# Designing a minibinder against a carbonyl reductase

The target is an NADPH-dependent carbonyl reductase from Obtectomera, a group of moths and butterflies. The binding site combines a largely hydrophobic helix near its C-terminus with neighbouring loops that mix aromatic and charged residues.

Target sequence: MSKKVAVVTGSNKGIGLSIVKGLCKRFDGVVYLTSRDEARGKAAVADLNKQGLHPEYHQLDVSDKESISKFRDHIQEKCGGIDILINNAGFAIANNIDFSYDFEENKKIIDINFKSILTIQELIFPLLRDNGRILNISSDCGHLSNIRNKYWADRLSSKNLTLKDILEFVDWFLEGCKNKSLKKEDIADGGTIAAYRVSKVALSAITILQQKELLKRNISVNSMHPGFVRTDMTKGNGFLSVDQASETPLYIVLDAPDSLKGAYIWYDGKAVDWYDCNGEYYFKISTYIEQLVSAVKKQNI

Starting binder, a helical protein of 78 residues: SRYVLRVRLLLIEAARASKAGDARGSYDALKRAYDLARKQGDDEMADLLTMAMEAVVSGQRSMLDHAFERMIEALNRQ

Predicted starting complex, target first:
Amino acid sequence: MSKKVAVVTGSNKGIGLSIVKGLCKRFDGVVYLTSRDEARGKAAVADLNKQGLHPEYHQLDVSDKESISKFRDHIQEKCGGIDILINNAGFAIANNIDFSYDFEENKKIIDINFKSILTIQELIFPLLRDNGRILNISSDCGHLSNIRNKYWADRLSSKNLTLKDILEFVDWFLEGCKNKSLKKEDIADGGTIAAYRVSKVALSAITILQQKELLKRNISVNSMHPGFVRTDMTKGNGFLSVDQASETPLYIVLDAPDSLKGAYIWYDGKAVDWYDCNGEYYFKISTYIEQLVSAVKKQNI
Amino acid sequence: SRYVLRVRLLLIEAARASKAGDARGSYDALKRAYDLARKQGDDEMADLLTMAMEAVVSGQRSMLDHAFERMIEALNRQ
């Protein structure tokens, strides 16, 4: 009788750690806390042990194919498979949010947030058991409306979306940074954190393809925006504590019906239309301007 | 009040700057509103403006949305 297995990438801190904690309390099986840095990962396990929680630990650097291969071999030998995979590891938003042509920094963000998932798909997805669940931690920056270039927005919204489409989209962005042909107007909000937006849009797009491939095995693949979470990365800013932020990921992987497949879900548990490029239903800036202008007019009476 | 009017005008400026992709302009307007809130002793608004400024710097759209919703509600109560 093989035990069920849950794996959370990048889970030594932040929302990933909170998800591991919740899985330890609720998931009937083995829970893997993984991290790039072994010392920090083992410290996180030790802290959870003090709370009576006992996740397993394994080193995993999602940017390193050899690290992923070693983790694959470990899971195959020790457990035989995976029932829940939460792809949470990612590169944090840099302090400088301005539009930038910096190719090396932009490529690093895309490699960690998106290209690493392709390697996980190649090496780890074969370990997923039938009826399993995969959750890709994306962002509100992963909504298609973040792409203002009409050609790419149209191409990414195609019912016949292919991996080639997504790879060429990412290549368009990176080449546009290198040769400076990319316009900041091609990306939402004047191109702020452009590489992060591109990486998370690509992640949400690939989730659609992953779901299509795995549908016959009844494996659910969803992406989500976890909200703005109070962590060290956000300097304690946010409207969600890490404990609150883990509630929706846990619902998706433990409680959600099997019909929840290929969805883009926000922190409040609601599926959002990823294709809706009107852009403001999840950030109501024009509505706020109208409300403020109206209030100013009434006040001047 | 004159304070509420001034904060609303600065929030309009910040929101328009954010809509136009002008993060610096948005931050500057929020910072001026923050200074007014601190001078007024409006701790709730100062905390919300801090959240908004960090949202602009970090590019976190859902945080900025939350902050604006809360700031508008707070101003409407005054």

The structures and binding effects here are model predictions, so experiments might show otherwise. Each round alters the baseline, meaning the best design so far. Changes are always in the binder.

## Round 1: Positions 11, 15, 60 and 69

Problem: What happens when Leu11Arg, Ala15Met, Gln60Asn and Glu69Phe are made together?

Solution: The variant badly underperforms in silico and is dropped. It has no reliable pose. In the baseline, Leu11 and Ala15 of helix 1 rest on the target's Leu292, Ile285 and Ile289, Gln60 meets its Ile93 and Phe228, and Glu69 its Tyr288. Added charge and bulk may disrupt the hydrophobic packing, but no single change can be blamed.

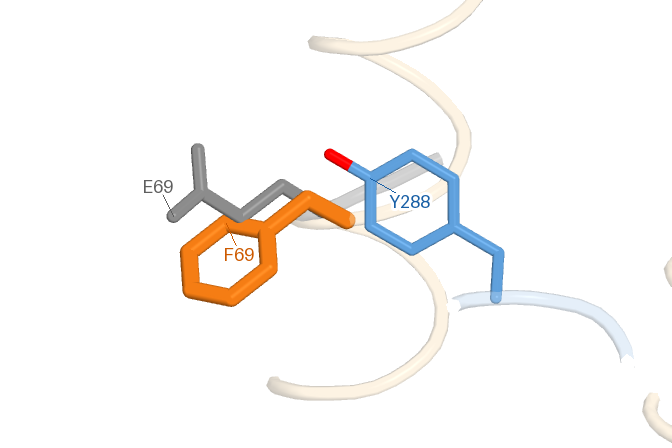
Glu69Phe overlaid on the baseline pose near Tyr288, with the old side chain gray, the new one orange and target residues blue. Throughout, dashed lines are the polar contacts of just the one model drawn; only those that persist from model to model count as bonds in the text.

## Round 2: Positions 68 and 69

Problem: How do Phe68Tyr and Glu69Lys, neighbours on helix 4, affect the design?

Solution: The pair is predicted to strengthen binding and enters the baseline. Both positions keep packing against the target's Tyr288, and Tyr68 also reaches its Phe283. Elsewhere, the binder's Arg24 gains a salt bridge to the target's Asp98, while Val57 and Ser62 meet the target's Asn95 and Trp266. Either change could be responsible.

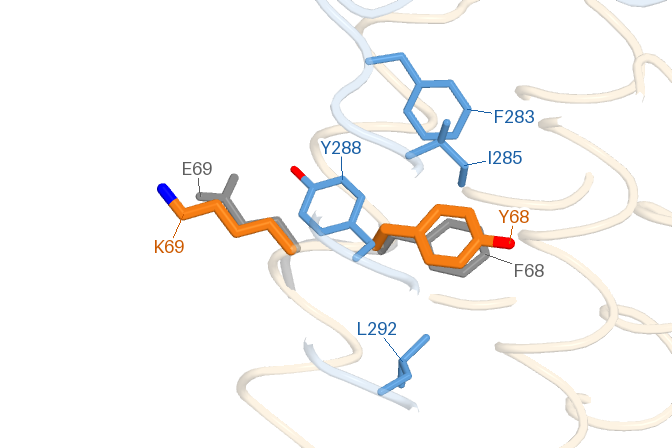
Phe68Tyr and Glu69Lys with the target's Phe283, Ile285, Tyr288 and Leu292.

## Round 3: Position 5

Problem: What does Leu5Gln do near the start of helix 1?

Solution: Predicted binding is essentially unchanged, so the baseline stays. Leu5 packs on the target's Val296 and Gln299. Glutamine keeps the Gln299 contact and hydrogen-bonds to the Val296 backbone, while the binder's Arg8 loses its hydrogen bond to Gln299. The gains and losses appear to cancel.

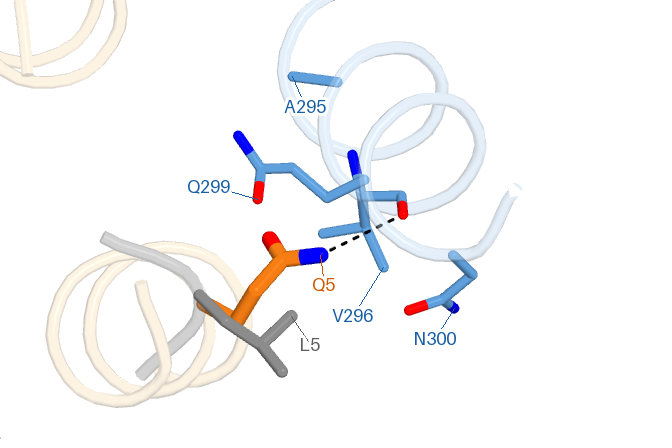
Leu5Gln beside the target's Ala295, Val296, Gln299 and Asn300.

## Round 4: Position 68

Problem: How does the design respond to Tyr68Ile?

Solution: It underperforms by a wide margin in silico, and Tyr68 stays. The tyrosine lies against the target's Phe283 and Tyr288, whereas the isoleucine variant cannot be placed with confidence. Since phenylalanine also supports a pose, this spot probably needs a broad, flat ring more than hydrophobicity alone.

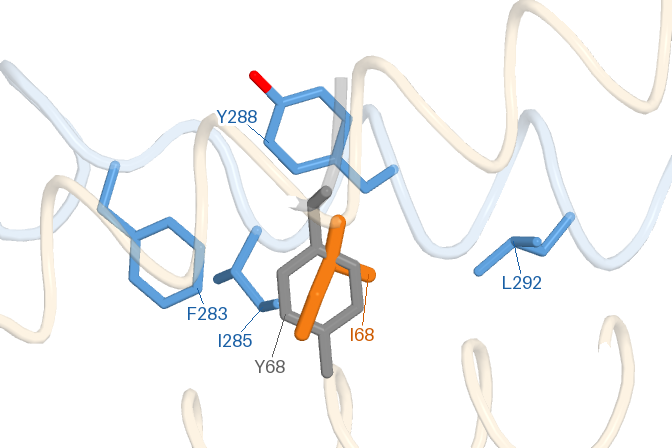
Tyr68Ile overlaid on the baseline pose among the target's Phe283, Ile285, Tyr288 and Leu292.

## Round 5: Positions 15, 60, 64 and 72

Problem: What follows from combining Ala15Ser, Gln60Tyr, Leu64Phe and Ile72Leu?

Solution: The set is predicted to weaken binding greatly and is discarded. No dependable pose emerges. In the baseline, Ala15 faces the target's Ile285 and Ile289, Gln60 its Phe228, Leu64 its Phe283, and Ile72 its Tyr288 and Leu292. Two new rings could crowd the interface, and serine may suit isoleucine neighbours poorly, but these effects cannot be separated.

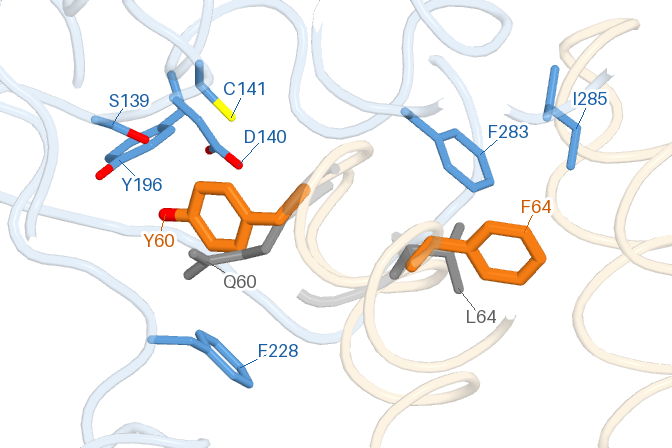
Gln60Tyr and Leu64Phe overlaid on the baseline pose near the target's Asp140, Phe228, Phe283 and Ile285.

## Round 6: Position 8

Problem: What is the effect of removing a charge from helix 1 with Arg8Leu?

Solution: The variant performs about level with the baseline in silico and is not kept. Arg8 packs along the target's Leu292, Ala295 and Val296 and hydrogen-bonds to Gln299. Leucine retains only Ala295 and Val296, though the binder's Tyr68 now touches Leu292. The arginine's charge and hydrogen bond seem dispensable.

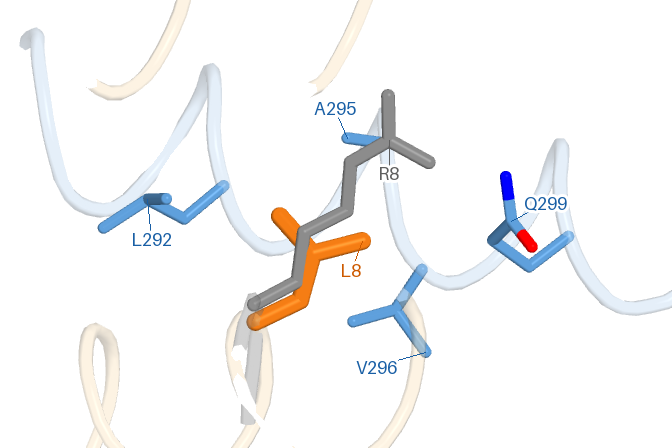
Arg8Leu with the target's Leu292, Ala295, Val296 and Gln299.

## Round 7: Position 24

Problem: How does Arg24Phe, on helix 2, fare?

Solution: It is predicted to weaken binding, so arginine remains. The salt bridge to the target's Asp98 disappears, and phenylalanine finds no lasting partner. The binder's Val57 also loses the target's Asn95. A neutral ring cannot replace a charge pair, which probably explains the decline.

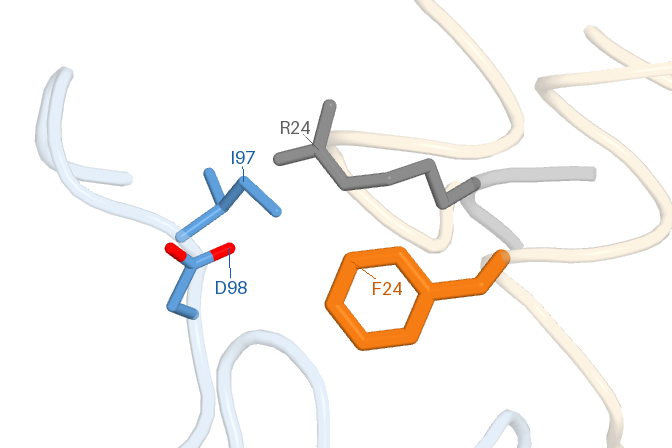
Arg24Phe near the target's Ile97 and Asp98.

## Round 8: Positions 64 and 68

Problem: What do Leu64Asn and Tyr68Leu do to helix 4?

Solution: Predicted binding weakens sharply, and neither change is kept. The variant lacks a trustworthy pose. Both original residues pack on the target's Phe283, and Tyr68 also meets its Tyr288. The result fits the ring preference suggested by round 4, although placing polar asparagine against a hydrophobic surface may contribute.

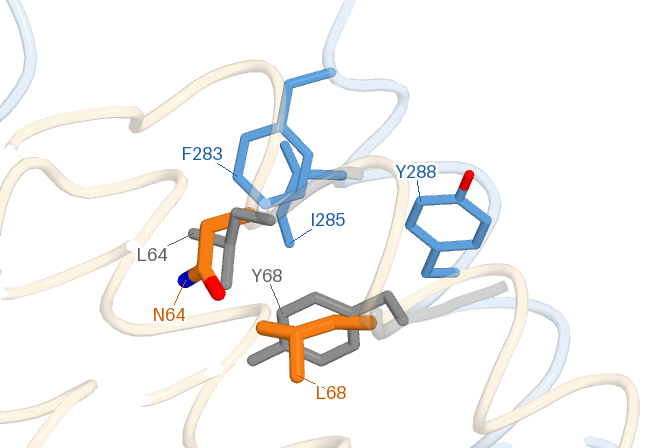
Tyr68Leu and Leu64Asn overlaid on the baseline pose with the target's Phe283, Ile285 and Tyr288.

## Round 9: Position 66

Problem: What comes of placing an acid on helix 4 with His66Glu?

Solution: This variant outperforms the baseline in silico and replaces it. Glutamate packs on the target's Phe239, as histidine does. The binder's Met51 now meets the target's Gly238 and Phe239, and Ser18 reaches its Phe283. Glu66 forms no salt bridge, so the benefit may come from the binder settling differently against these loops.

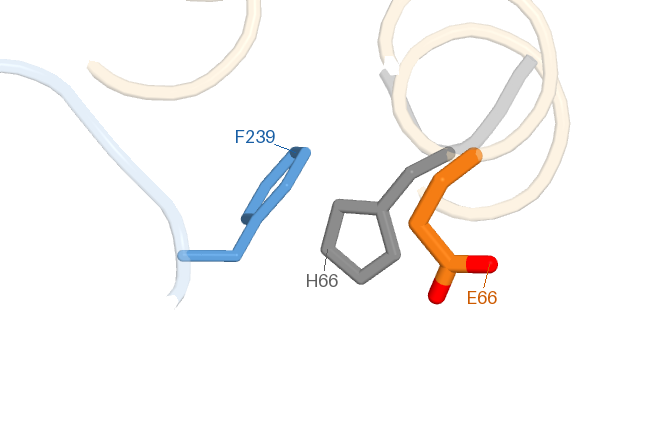
His66Glu beside the target's Phe239.

## Round 10: Positions 5, 8, 60 and 63

Problem: How do Leu5Gln, Arg8Met, Gln60Glu and Met63Phe behave together?

Solution: They are predicted to strengthen binding, and all four are carried forward. On helix 1, Gln5 hydrogen-bonds to the target's Gln299 and Asn300. Met8 preserves arginine's packing on Leu292, Ala295 and Val296 without its hydrogen bond.

In the binder's loop, position 60 leaves the target's Phe228 and hydrogen-bonds to Ser139 and the Asp140 backbone, despite the like charge of Asp140. Phe63 keeps the target's Gly227 and Phe228 and trades Phe239 for His225. Leu5Gln alone is neutral in round 3, which hints that the other changes matter, but none is isolated.

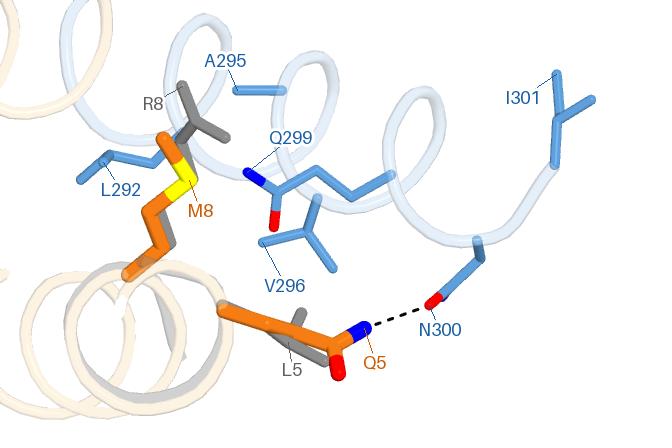
Arg8Met and Leu5Gln along the target's Leu292, Ala295, Val296, Gln299 and Asn300.

## Round 11: Position 57

Problem: What does shortening a helix 3 side chain with Val57Ala do?

Solution: The variant underperforms in silico, so valine stays. Either residue only grazes the target's Ile97 and Ile193, so direct contacts explain little. However, the binder's Leu48 and Glu54 lose the target's Phe239 and Thr234, suggesting that valine helps position the helix.

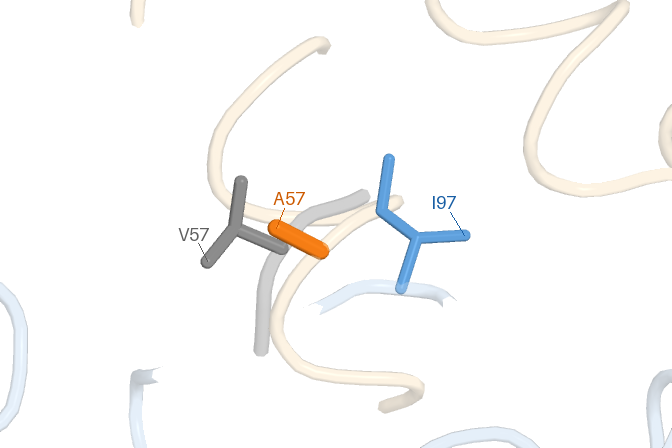
Val57Ala near the target's Ile97.

## Round 12: Position 9

Problem: How does Leu9Met, on helix 1, compare with the baseline?

Solution: It makes no clear difference to predicted binding, and leucine is retained. Both residues pack on the target's Val296, which seems to accept either hydrophobic shape.

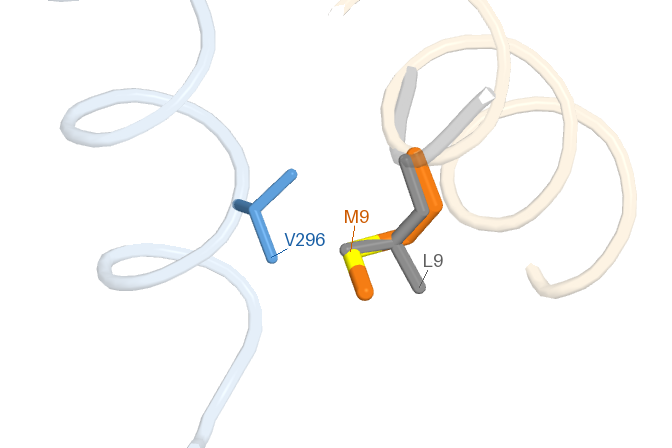
Leu9Met beside the target's Val296.

## Round 13: Positions 55 and 63

Problem: What results from pairing Ala55Gly with Phe63Glu?

Solution: The pair falls far below the baseline in silico and is set aside. Its pose is unresolved. Ala55 and Phe63 both cover the target's Phe228, with Phe63 also meeting His225 and Gly227. Glycine removes a methyl group and can loosen a helix, while glutamate brings charge against a nonpolar surface. Either could do the damage.

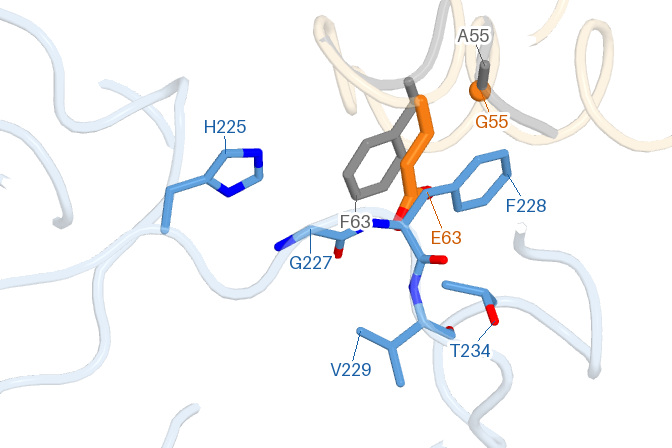
Phe63Glu and Ala55Gly overlaid on the baseline pose around the target's His225, Gly227, Phe228 and Thr234.

## Round 14: Position 18

Problem: What happens when Ser18Tyr enlarges a side chain on helix 1?

Solution: Tyrosine is predicted to strengthen binding and joins the baseline. Ser18 has no persistent target contact, whereas Tyr18 reaches across to pack on the target's Asp189, plausibly filling a gap. The binder's Asp65 also gains a hydrogen bond to the target's Ile285 backbone, although Arg16 loses the target's Ile289.

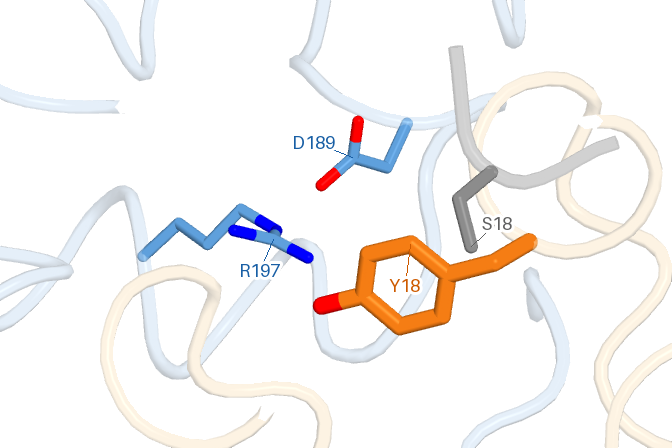
Ser18Tyr with the target's Asp189 and Arg197.

## Round 15: Position 56

Problem: What happens when Val56Phe enlarges a side chain on helix 3?

Solution: Predicted binding is much weaker, and valine stays. Like valine, the ring only brushes the target's Ile97. Tyr18 gains contacts, but the binder's Ala23, Leu48 and Met51 lose the target's Ile97, Phe239 and Asn237, respectively. The extra bulk may shift the binder's helices without adding useful packing.

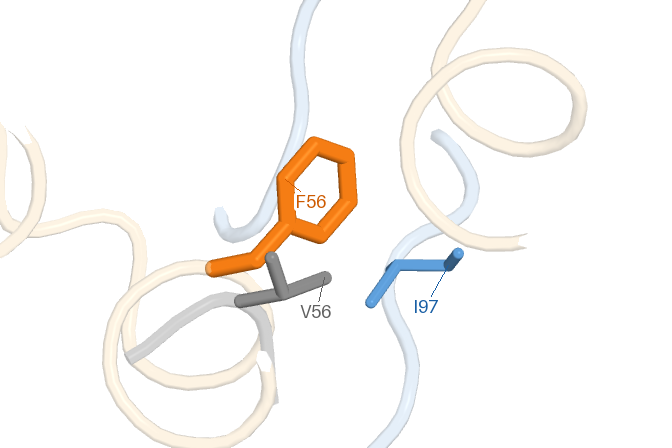
Val56Phe near the target's Ile97.

## Round 16: Positions 67 and 69

Problem: How does helix 4 respond to Ala67Tyr and Lys69Ile?

Solution: The variant heavily underperforms in silico, leaving the baseline in place. It yields no credible pose. Ala67 sits against the target's Phe239, where tyrosine may not fit. Lys69 lies along its Tyr288, where branched isoleucine may substitute poorly for a flexible chain. Their individual effects are unknown.

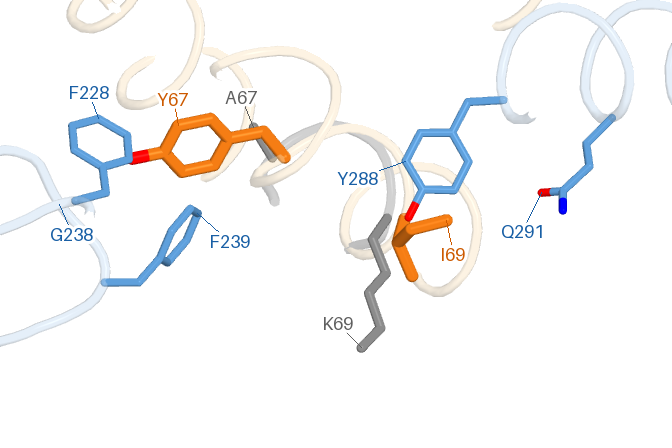
Lys69Ile and Ala67Tyr overlaid on the baseline pose near the target's Phe228, Phe239, Tyr288 and Gln291.

## The resulting design

The best design comes from round 14 and far outperforms the start in silico, with a confidently predicted interface. It carries Leu5Gln, Arg8Met, Ser18Tyr, Gln60Glu, Met63Phe, His66Glu, Phe68Tyr and Glu69Lys.

Final sequence: SRYVQRVMLLLIEAARAYKAGDARGSYDALKRAYDLARKQGDDEMADLLTMAMEAVVSGERSFLDEAYKRMIEALNRQ

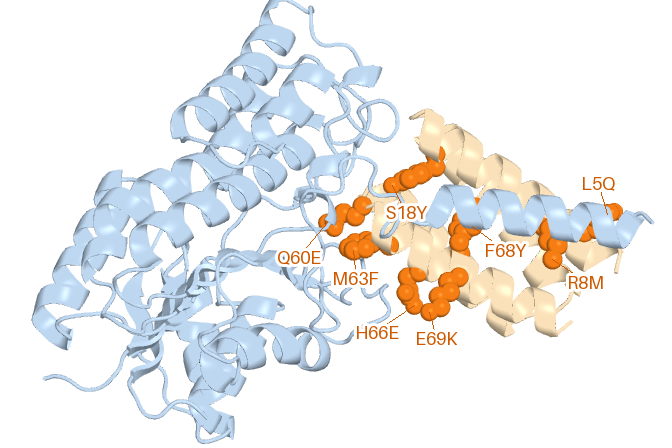
The final complex, with the target pale blue, the binder pale orange and side chains that differ from the start as orange spheres.

## What the target wants

The predictions favor hydrophobic packing along the target's Ile285 to Val296, supplied by binder positions 8, 9, 11, 12, 15 and 72, with an aromatic ring at 68 against Tyr288. Positions 5, 8 and 9 tolerate some variety. Around the target's Phe228 and Phe239, the favored design has nonpolar Met51 and Phe63, small alanines at 55 and 67, and glutamate at 66.

Polar contacts complete the modelled interface: the binder's Glu60, Arg61 and Ser62 hydrogen-bond around the target's Ser139 and Asp140, and Asp65 to the backbone of its Lys284 and Ile285. Tyrosine is favored at 18, as is arginine over phenylalanine at 24, although that salt bridge is not among the final contacts.

The predictions argue against losing the ring at 68, enlarging Val56 or shrinking Val57, even though both valines hardly touch the target. More tentatively, since these changes come only in groups, they discourage charge at 11 or 63, polarity at 64, and bulk at 15 or 67.